# Mutating a nanobody against a histidine-rich cupin loop

A histidine-rich surface poses an awkward chemical problem: each imidazole ring can donate or accept hydrogen bonds, pack against nonpolar groups, or take up a proton and become charged. The site on this bacterial cupin combines such a loop with small hydrophobic patches and a stretch of mixed charge. The binder is a nanobody. No experimental data stand behind the structures or binding outcomes described here; all are predictions.

Target sequence: MKTIDLNKISPKTVIPGYHGKFVHSDNATLSFWDIEAGHDLPEHSHHHEQTTLVLNGTFQLNIDGNVFTLEKNQLLTIPPNQKHSGTAMTDCKIMDVFCPVREDYR

Starting nanobody: EVQLVESGGGTVQPGGSLRLSCEVSGTNFDDVIVGWDRQAPGKQRELVATISSRDRPHYADSVKGRFAISRDKDKNTVYLEMNNLKPEDTAVYYCDVDYYDSKIGLNTISWGQGTQVTVSS

In silico complex, binder last:
């Protein structure tokens, strides 16, 4: 067993404005995002169930035409294969949990 | 363009077996997650099984122990072996691939057109 210090992980810019740090267990991937205000997350989907928690800021998710505005301490679970998009209304800090492991983030 | 072609569907009696196949083209098959979804009449599409780029399988609880997913990287083909089939397994089965889409800079999913599996009671 070993602690992980996120401050020692270099962030990766996945798309413009989306800067992520990734931690993997045997069964899940945690992603920790710093997101710049006004940047869109293009519509996409993946096999993994995704739980998105806003740690700071306001983030808008669009899921099958339904708009969910998440603020600090609000979370939402996106089912596997569900198309989703989003935008950061402010600078955001967000944690995602993916089950099973997202090997494309390794 | 990513393309998926399913085959191997059909009608079987309860307790029977089928093997579904899906040939995937238009992406690097070694780097993708491939899987199977199904949709029964009047029901939502559900994930059945996936196999990761590192050959790690994952199964829905309803099929664990009865279904086995595998792939052949030389043939760009994913398989679903379905054993001890039950009437509730009746559905259209869709092959899917989770791949990197350079147009959006993210992974996304493409699906095949589906193959019918019918388990008569």
């Amino acid at each position: 067993m070993k602690t992980i210090d996120l401050n020692k992980i270099s962030p990766k810019t996945v798309i413009p404005g989306y800067h992520g740090k990734f931690v993997h267990s045997d069964n899940a991937t945690l992603s920790f995002w710093d997101i710049e205000a006004g940047h869109d997350l293009p519509e996409h989907s993946h096999h993994h169930e995704q739980t998105t928690l806003v740690l700071n800021g306001t983030f808008q998710l669009n899921i099958d035409g339904n708009v969910f505005t998440l603020e600090k301490n609000q979370l939402l679970t996106i089912p596997p294969n569900q198309k989703h998009s989003g935008t950061a209304m402010t600078d955001c800090k967000i944690m995602d949990v993916f089950c099973p492991v997202r090997e494309d983030y390794r | 363009e990513v393309q998926l072609v399913e085959s191997g569907g059909g009608t079987v009696q309860p307790g029977g077996s089928l093997r579904l196949s899906c040939e995937v083209s238009g992406t690097n098959f070694d780097d993708v997650i491939v899987g199977w979804d199904r949709q029964a009449p009047g029901k939502q599409r559900e994930l059945v099984a996936t196999i990761s780029s590192r050959d790690r399988p994952h199964y829905a609880d309803s099929v664990k122990g009865r279904f086995a997913i595998s792939r052949d990287k030389d043939k760009n083909t994913v398989y679903l072996e379905m054993n001890n089939l039950k009437p509730e397994d009746t559905a259209v089965y869709y092959c899917d691939v989770d791949y990197y889409d350079s147009k959006i800079g993210l992974n996304t999913i493409s699906w095949g057109q589906g193959t019918q599996v019918t388990v008569s009671s």

Numbering runs sequentially along each chain rather than following an antibody scheme. Initially, the nanobody's CDR3 lies along target residues P42 to H47, while CDR2 reaches the target's P100 and E103. Each trial makes one mutation in the baseline, the best design so far. Mutated residues always belong to the binder, and their contact partners to the target.

## Trial 1: T50→N

T50 in CDR2 packs against target H47. For the binder carrying T50→N, the predicted association is on par with the baseline. Asparagine only grazes H47, and the hydrogen bonds from binder S52 and the binder R54 backbone to target E103 disappear. These contacts seem dispensable, and T50 stays.

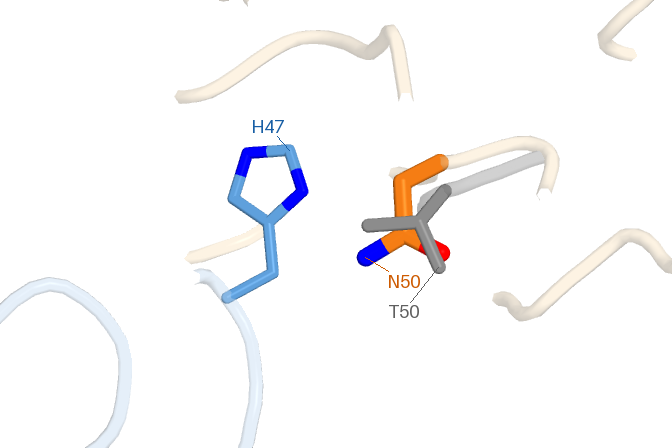
T50→N beside target H47, with the old side chain gray, the new one orange and the target blue. Here and below, any dashes link polar atoms that lie close in one sampled model; some don't hold up in repeat predictions, and the text doesn't count them.

## Trial 2: D98→E

D98 in CDR3 rests against target H46 and H47 and hydrogen-bonds to the H47 backbone. D98→E is predicted to strengthen binding and enters the baseline.

Glutamate keeps the H46 packing and the backbone bond, and trades packing on H47 for a hydrogen bond to its side chain. The extra methylene probably brings the carboxylate within reach of the ring. This apparently outweighs a closer approach to the like-charged target D104, the loss of the same E103 bonds as in trial 1, and binder L106 parting from target L41.

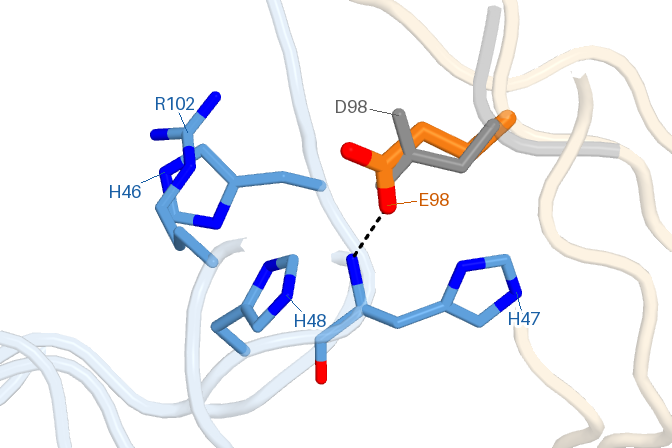
D98→E with target H46, H47, H48 and R102.

## Trial 3: R54→F

In the baseline, R54 of CDR2 packs against target E103 and forms a salt bridge with it. With R54→F, the binder likely ranks below the baseline. Phenylalanine preserves the packing but has no charge to pair with E103, which plausibly explains why R54 remains preferable.

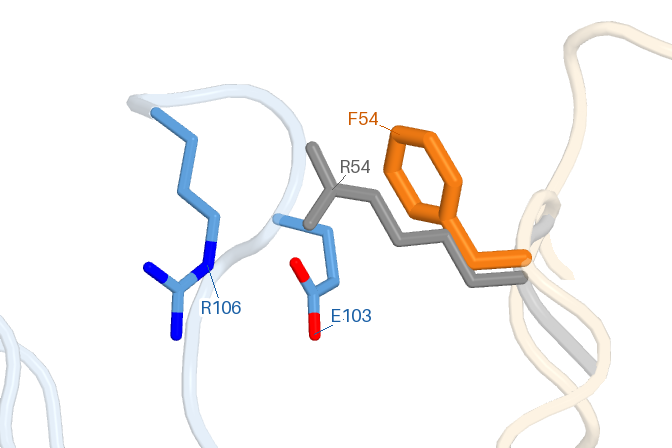
R54→F with target E103 and R106.

## Trial 4: R56→K

R56, also in CDR2, hydrogen-bonds to the backbone of target D26. With R56→K, the modelled association matches that of the baseline, which is kept. Lysine finds no lasting partner, and binder H58 leaves target P100, suggesting that this edge of the interface has some slack.

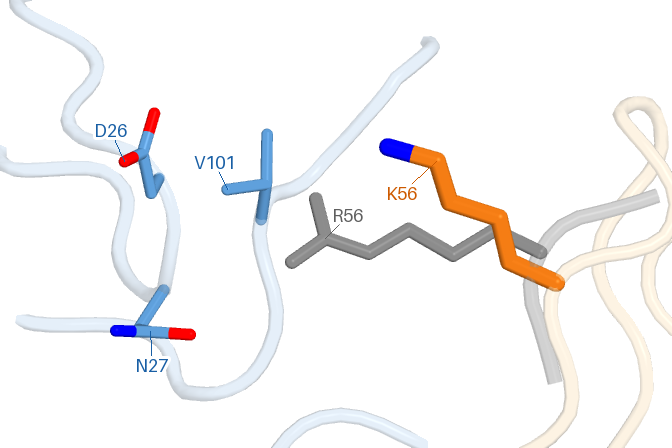
R56→K with target D26, N27 and V101.

## Trial 5: I33→E

I33 in CDR1 makes a nonpolar contact with target H47. I33→E is expected to strengthen binding, so the baseline now carries both E33 and E98.

Glutamate still packs against H47 and adds hydrogen bonds to H47 and H48. Its methylenes can stand in for isoleucine, while its carboxylate accepts bonds from the imidazoles, a likely source of the gain. Any protonation of the histidines would add electrostatic attraction.

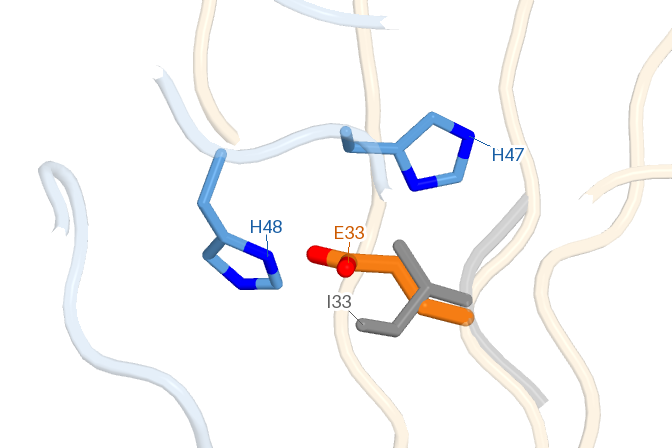
I33→E with target H47 and H48.

## Trial 6: H58→I

H58 in CDR2 lies against target P100. With H58→I, the binder is predicted to rank below the baseline, and H58 stays. Isoleucine also touches P100, but binder E33 loses its bond to target H48. A flat ring may fit the proline better than a branched chain, although the contacts do not establish a cause.

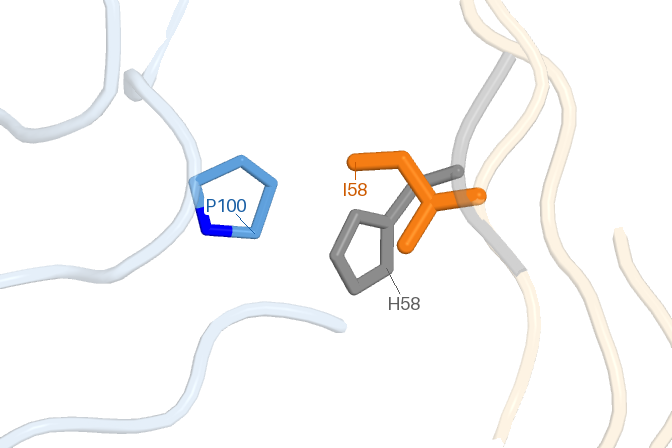
H58→I beside target P100.

## Trial 7: E98→V

E98 packs against target H46 and hydrogen-bonds to both the backbone and side chain of H47. For the binder carrying E98→V, the predicted association is strongly disfavored relative to the baseline. No reliable bound arrangement emerges, so new contacts cannot be described. Valine's side chain cannot hydrogen-bond, and its branching may crowd the loop. E98 is retained.

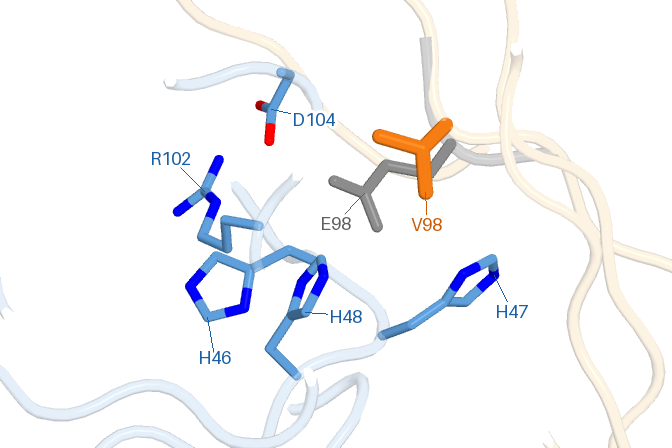
E98→V with target H46, H47, H48, R102 and D104.

## Trial 8: V34→G

V34 in CDR1 makes only marginal contact with target H47. V34→G leaves predicted binding essentially as it is and is not adopted. Glycine is equally peripheral. The bond from binder E33 to target H48 disappears here too, so its loss alone is unlikely to explain trial 6.

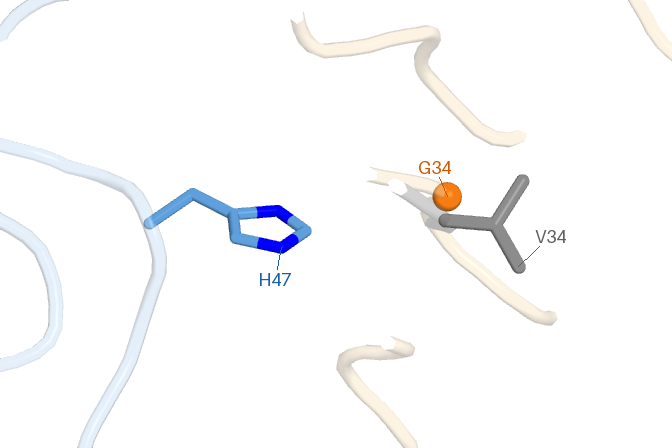
V34→G near target H47.

## Trial 9: T108→V

T108 in CDR3 packs against target H44 and hydrogen-bonds to the S45 backbone. With T108→V, the binder likely ranks alongside the baseline, which stands.

Valine lacks the hydroxyl and only brushes H44 and S45. Binder N107 gives up packing on target D104 but gains a backbone-to-backbone bond with S45, and binder L47 meets target H47. These adjustments may compensate.

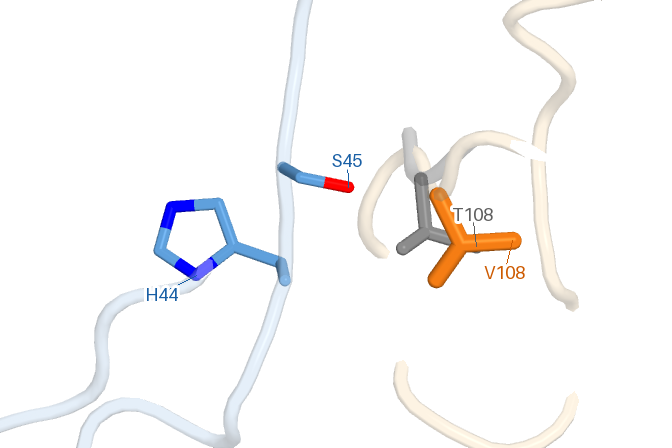
T108→V with target H44 and S45.

## Trial 10: T50→S

T50 still rests against target H47. For the T50→S binder, the computed association is comparable to the baseline's. Serine maintains the packing, and binder L47 also reaches H47. As with asparagine, threonine's methyl group appears unnecessary, but nothing favors replacing T50.

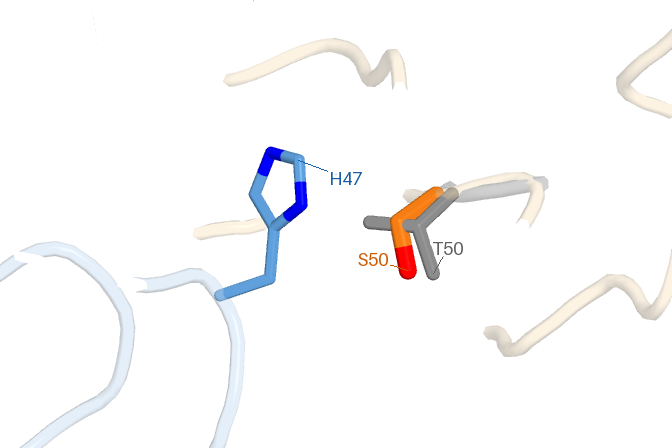
T50→S beside target H47.

## Trial 11: R54→Y

R54 packs against and pairs with target E103, while lying near the positively charged target R106. R54→Y is predicted to weaken binding and is discarded. Tyrosine, like phenylalanine, keeps only the packing. The salt bridge therefore seems worth more than any relief from repulsion by R106.

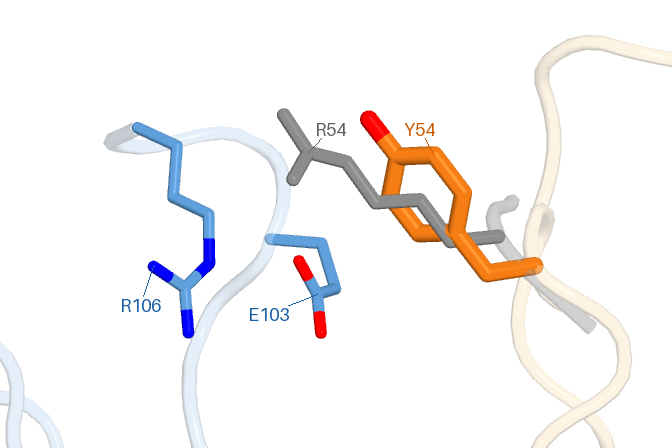
R54→Y with target E103 and R106.

## Trial 12: E98→G

E98 engages target H46 and H47, close to the acidic D104. With E98→G, the binder is expected to rank below the baseline, so glutamate stays.

Glycine scarcely reaches H47, and binder I109 loses its backbone bond to target S45. The carboxylate may thus help seat neighboring parts of CDR3. The penalty is smaller than with valine, perhaps because an empty space is easier to accommodate than an ill-suited side chain.

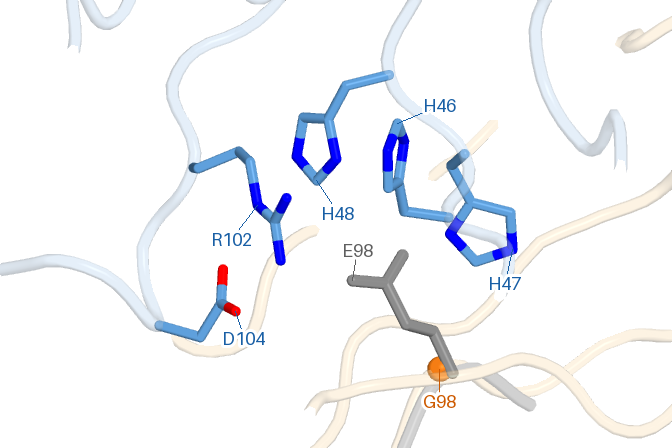
E98→G with target H46, H47, H48, R102 and D104.

## Trial 13: E33→T

E33 packs against target H47 and hydrogen-bonds to H47 and H48. For the binder carrying E33→T, the modelled association is disfavored, and E33 is kept. Threonine only packs against H47, as isoleucine did. Polarity alone appears insufficient without glutamate's reach or charge.

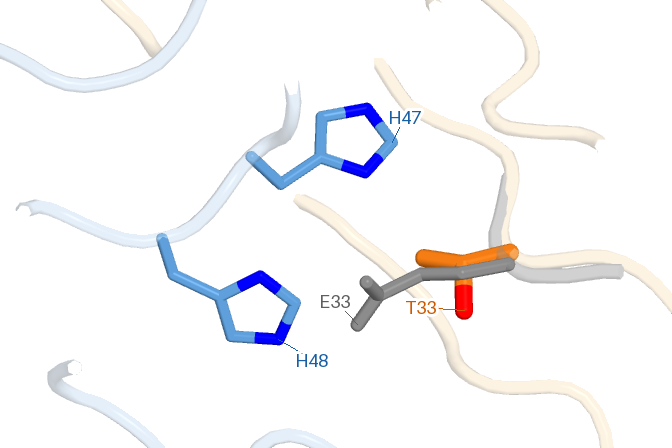
E33→T with target H47 and H48.

## Trial 14: L106→R

L106 in CDR3 nestles against target I15, P42 and H44. L106→R greatly weakens predicted binding and is not carried forward.

Arginine still touches I15 and H44 and hydrogen-bonds to target Y105, but it leaves P42 and approaches the like-charged target R102. Binder N107 loses its packing on target D104, and binder T108 its contacts with target H44 and S45. A long cation in this largely nonpolar patch probably displaces the adjoining stretch of CDR3.

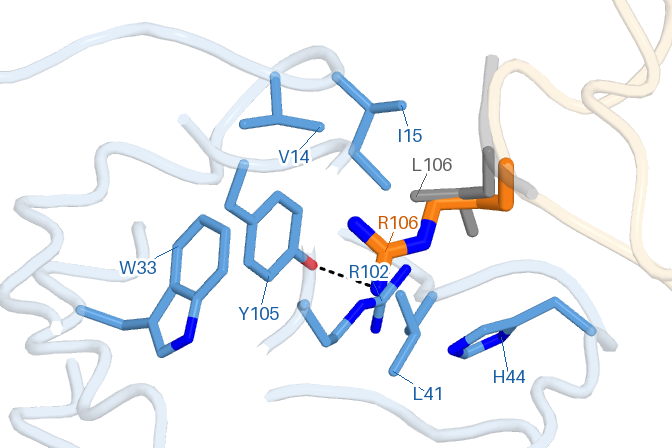
L106→R with target V14, I15, W33, L41, H44, R102 and Y105.

## Trial 15: T108→M

T108 contacts target H44 and the S45 backbone. With T108→M, the binder likely ranks level with the baseline, and threonine remains. Methionine packs against H44 without the hydrogen bond. As with valine, binder N107 exchanges packing on target D104 for a backbone bond to S45, which may make the hydroxyl expendable.

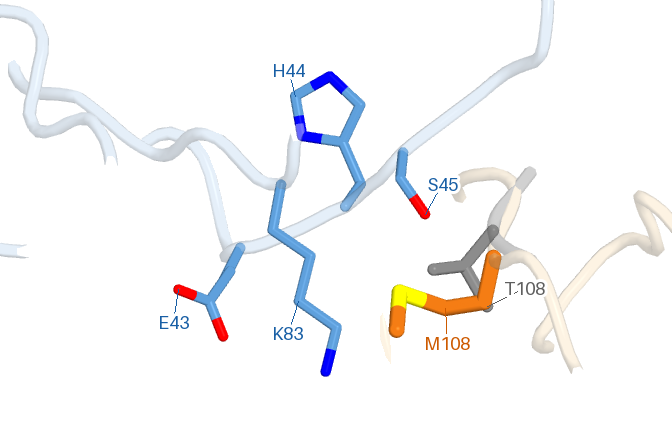
T108→M with target E43, H44, S45 and K83.

## Trial 16: E98→R

E98 lies against target H46 and accepts hydrogen bonds from H47. With E98→R, the predicted association is far less favorable than the baseline's, and the mutation is dropped. The complex has no dependable pose. Arginine might seem a match for the nearby target D104, but it is bulky and cannot replace a hydrogen-bond acceptor, which probably matters more.

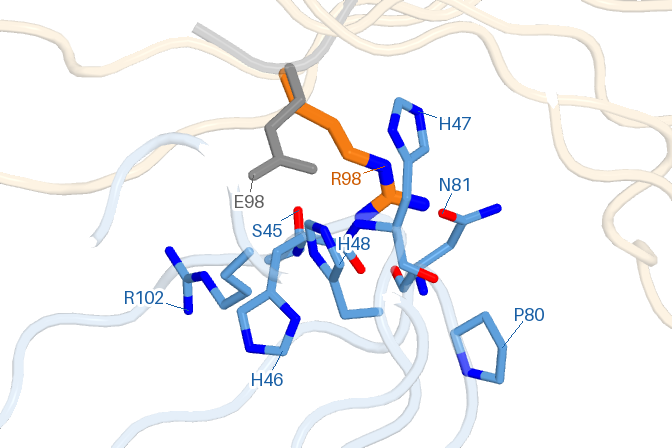
E98→R laid onto the earlier design's pose, with target S45, H46, H47, H48, P80, N81 and R102.

## Trial 17: E98→D

E98 bonds to both the ring and backbone of target H47. E98→D, which restores the original residue, leaves predicted binding about the same, so E98 stays.

Aspartate packs against target H46 and H47 and keeps the backbone bond, but not the bond to the ring. Glutamate was favored in trial 2, when binder position 33 was still isoleucine. With E33 now bonding to H47, the extra reach may be redundant, though the contacts cannot confirm this.

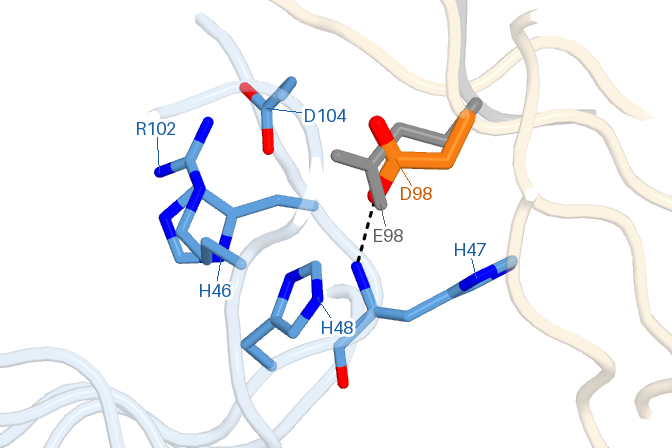
E98→D with target H46, H47, H48, R102 and D104.

## The resulting design

The best design overall carries I33→E and D98→E and is predicted to bind far better than the starting nanobody. Its modelled interface is only moderately certain. In it, binder R56 joins R54 in pairing with target E103.

Final sequence: EVQLVESGGGTVQPGGSLRLSCEVSGTNFDDVEVGWDRQAPGKQRELVATISSRDRPHYADSVKGRFAISRDKDKNTVYLEMNNLKPEDTAVYYCDVEYYDSKIGLNTISWGQGTQVTVSS

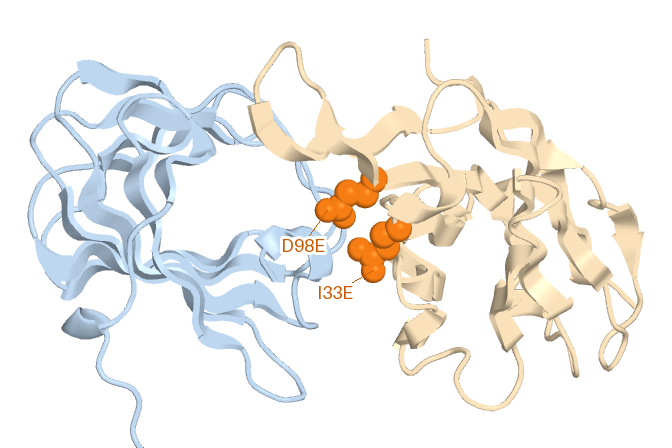
The final complex, with the target pale blue, the binder pale orange and the side chains that differ from the start as orange spheres.

## What this target wants from a binder

The predictions favor carboxylates around target H47. Binder position 33 does best with glutamate, and position 98 with an acid, either glutamate or aspartate once E33 is present. Binder D96 also hydrogen-bonds to H47, although it is never varied. Around this center, the models favor leucine at binder position 106 against target I15, P42 and H44, arginine at 54 opposite target E103, and histidine over isoleucine at 58 against target P100.

Binder positions 34, 50, 56 and 108 tolerate the replacements tried, without predicted gain. The mutations to avoid, by these predictions, are above all valine or arginine at 98 and arginine at 106. Glycine at 98, threonine at 33, isoleucine at 58, and phenylalanine or tyrosine at 54 carry smaller but clear predicted costs.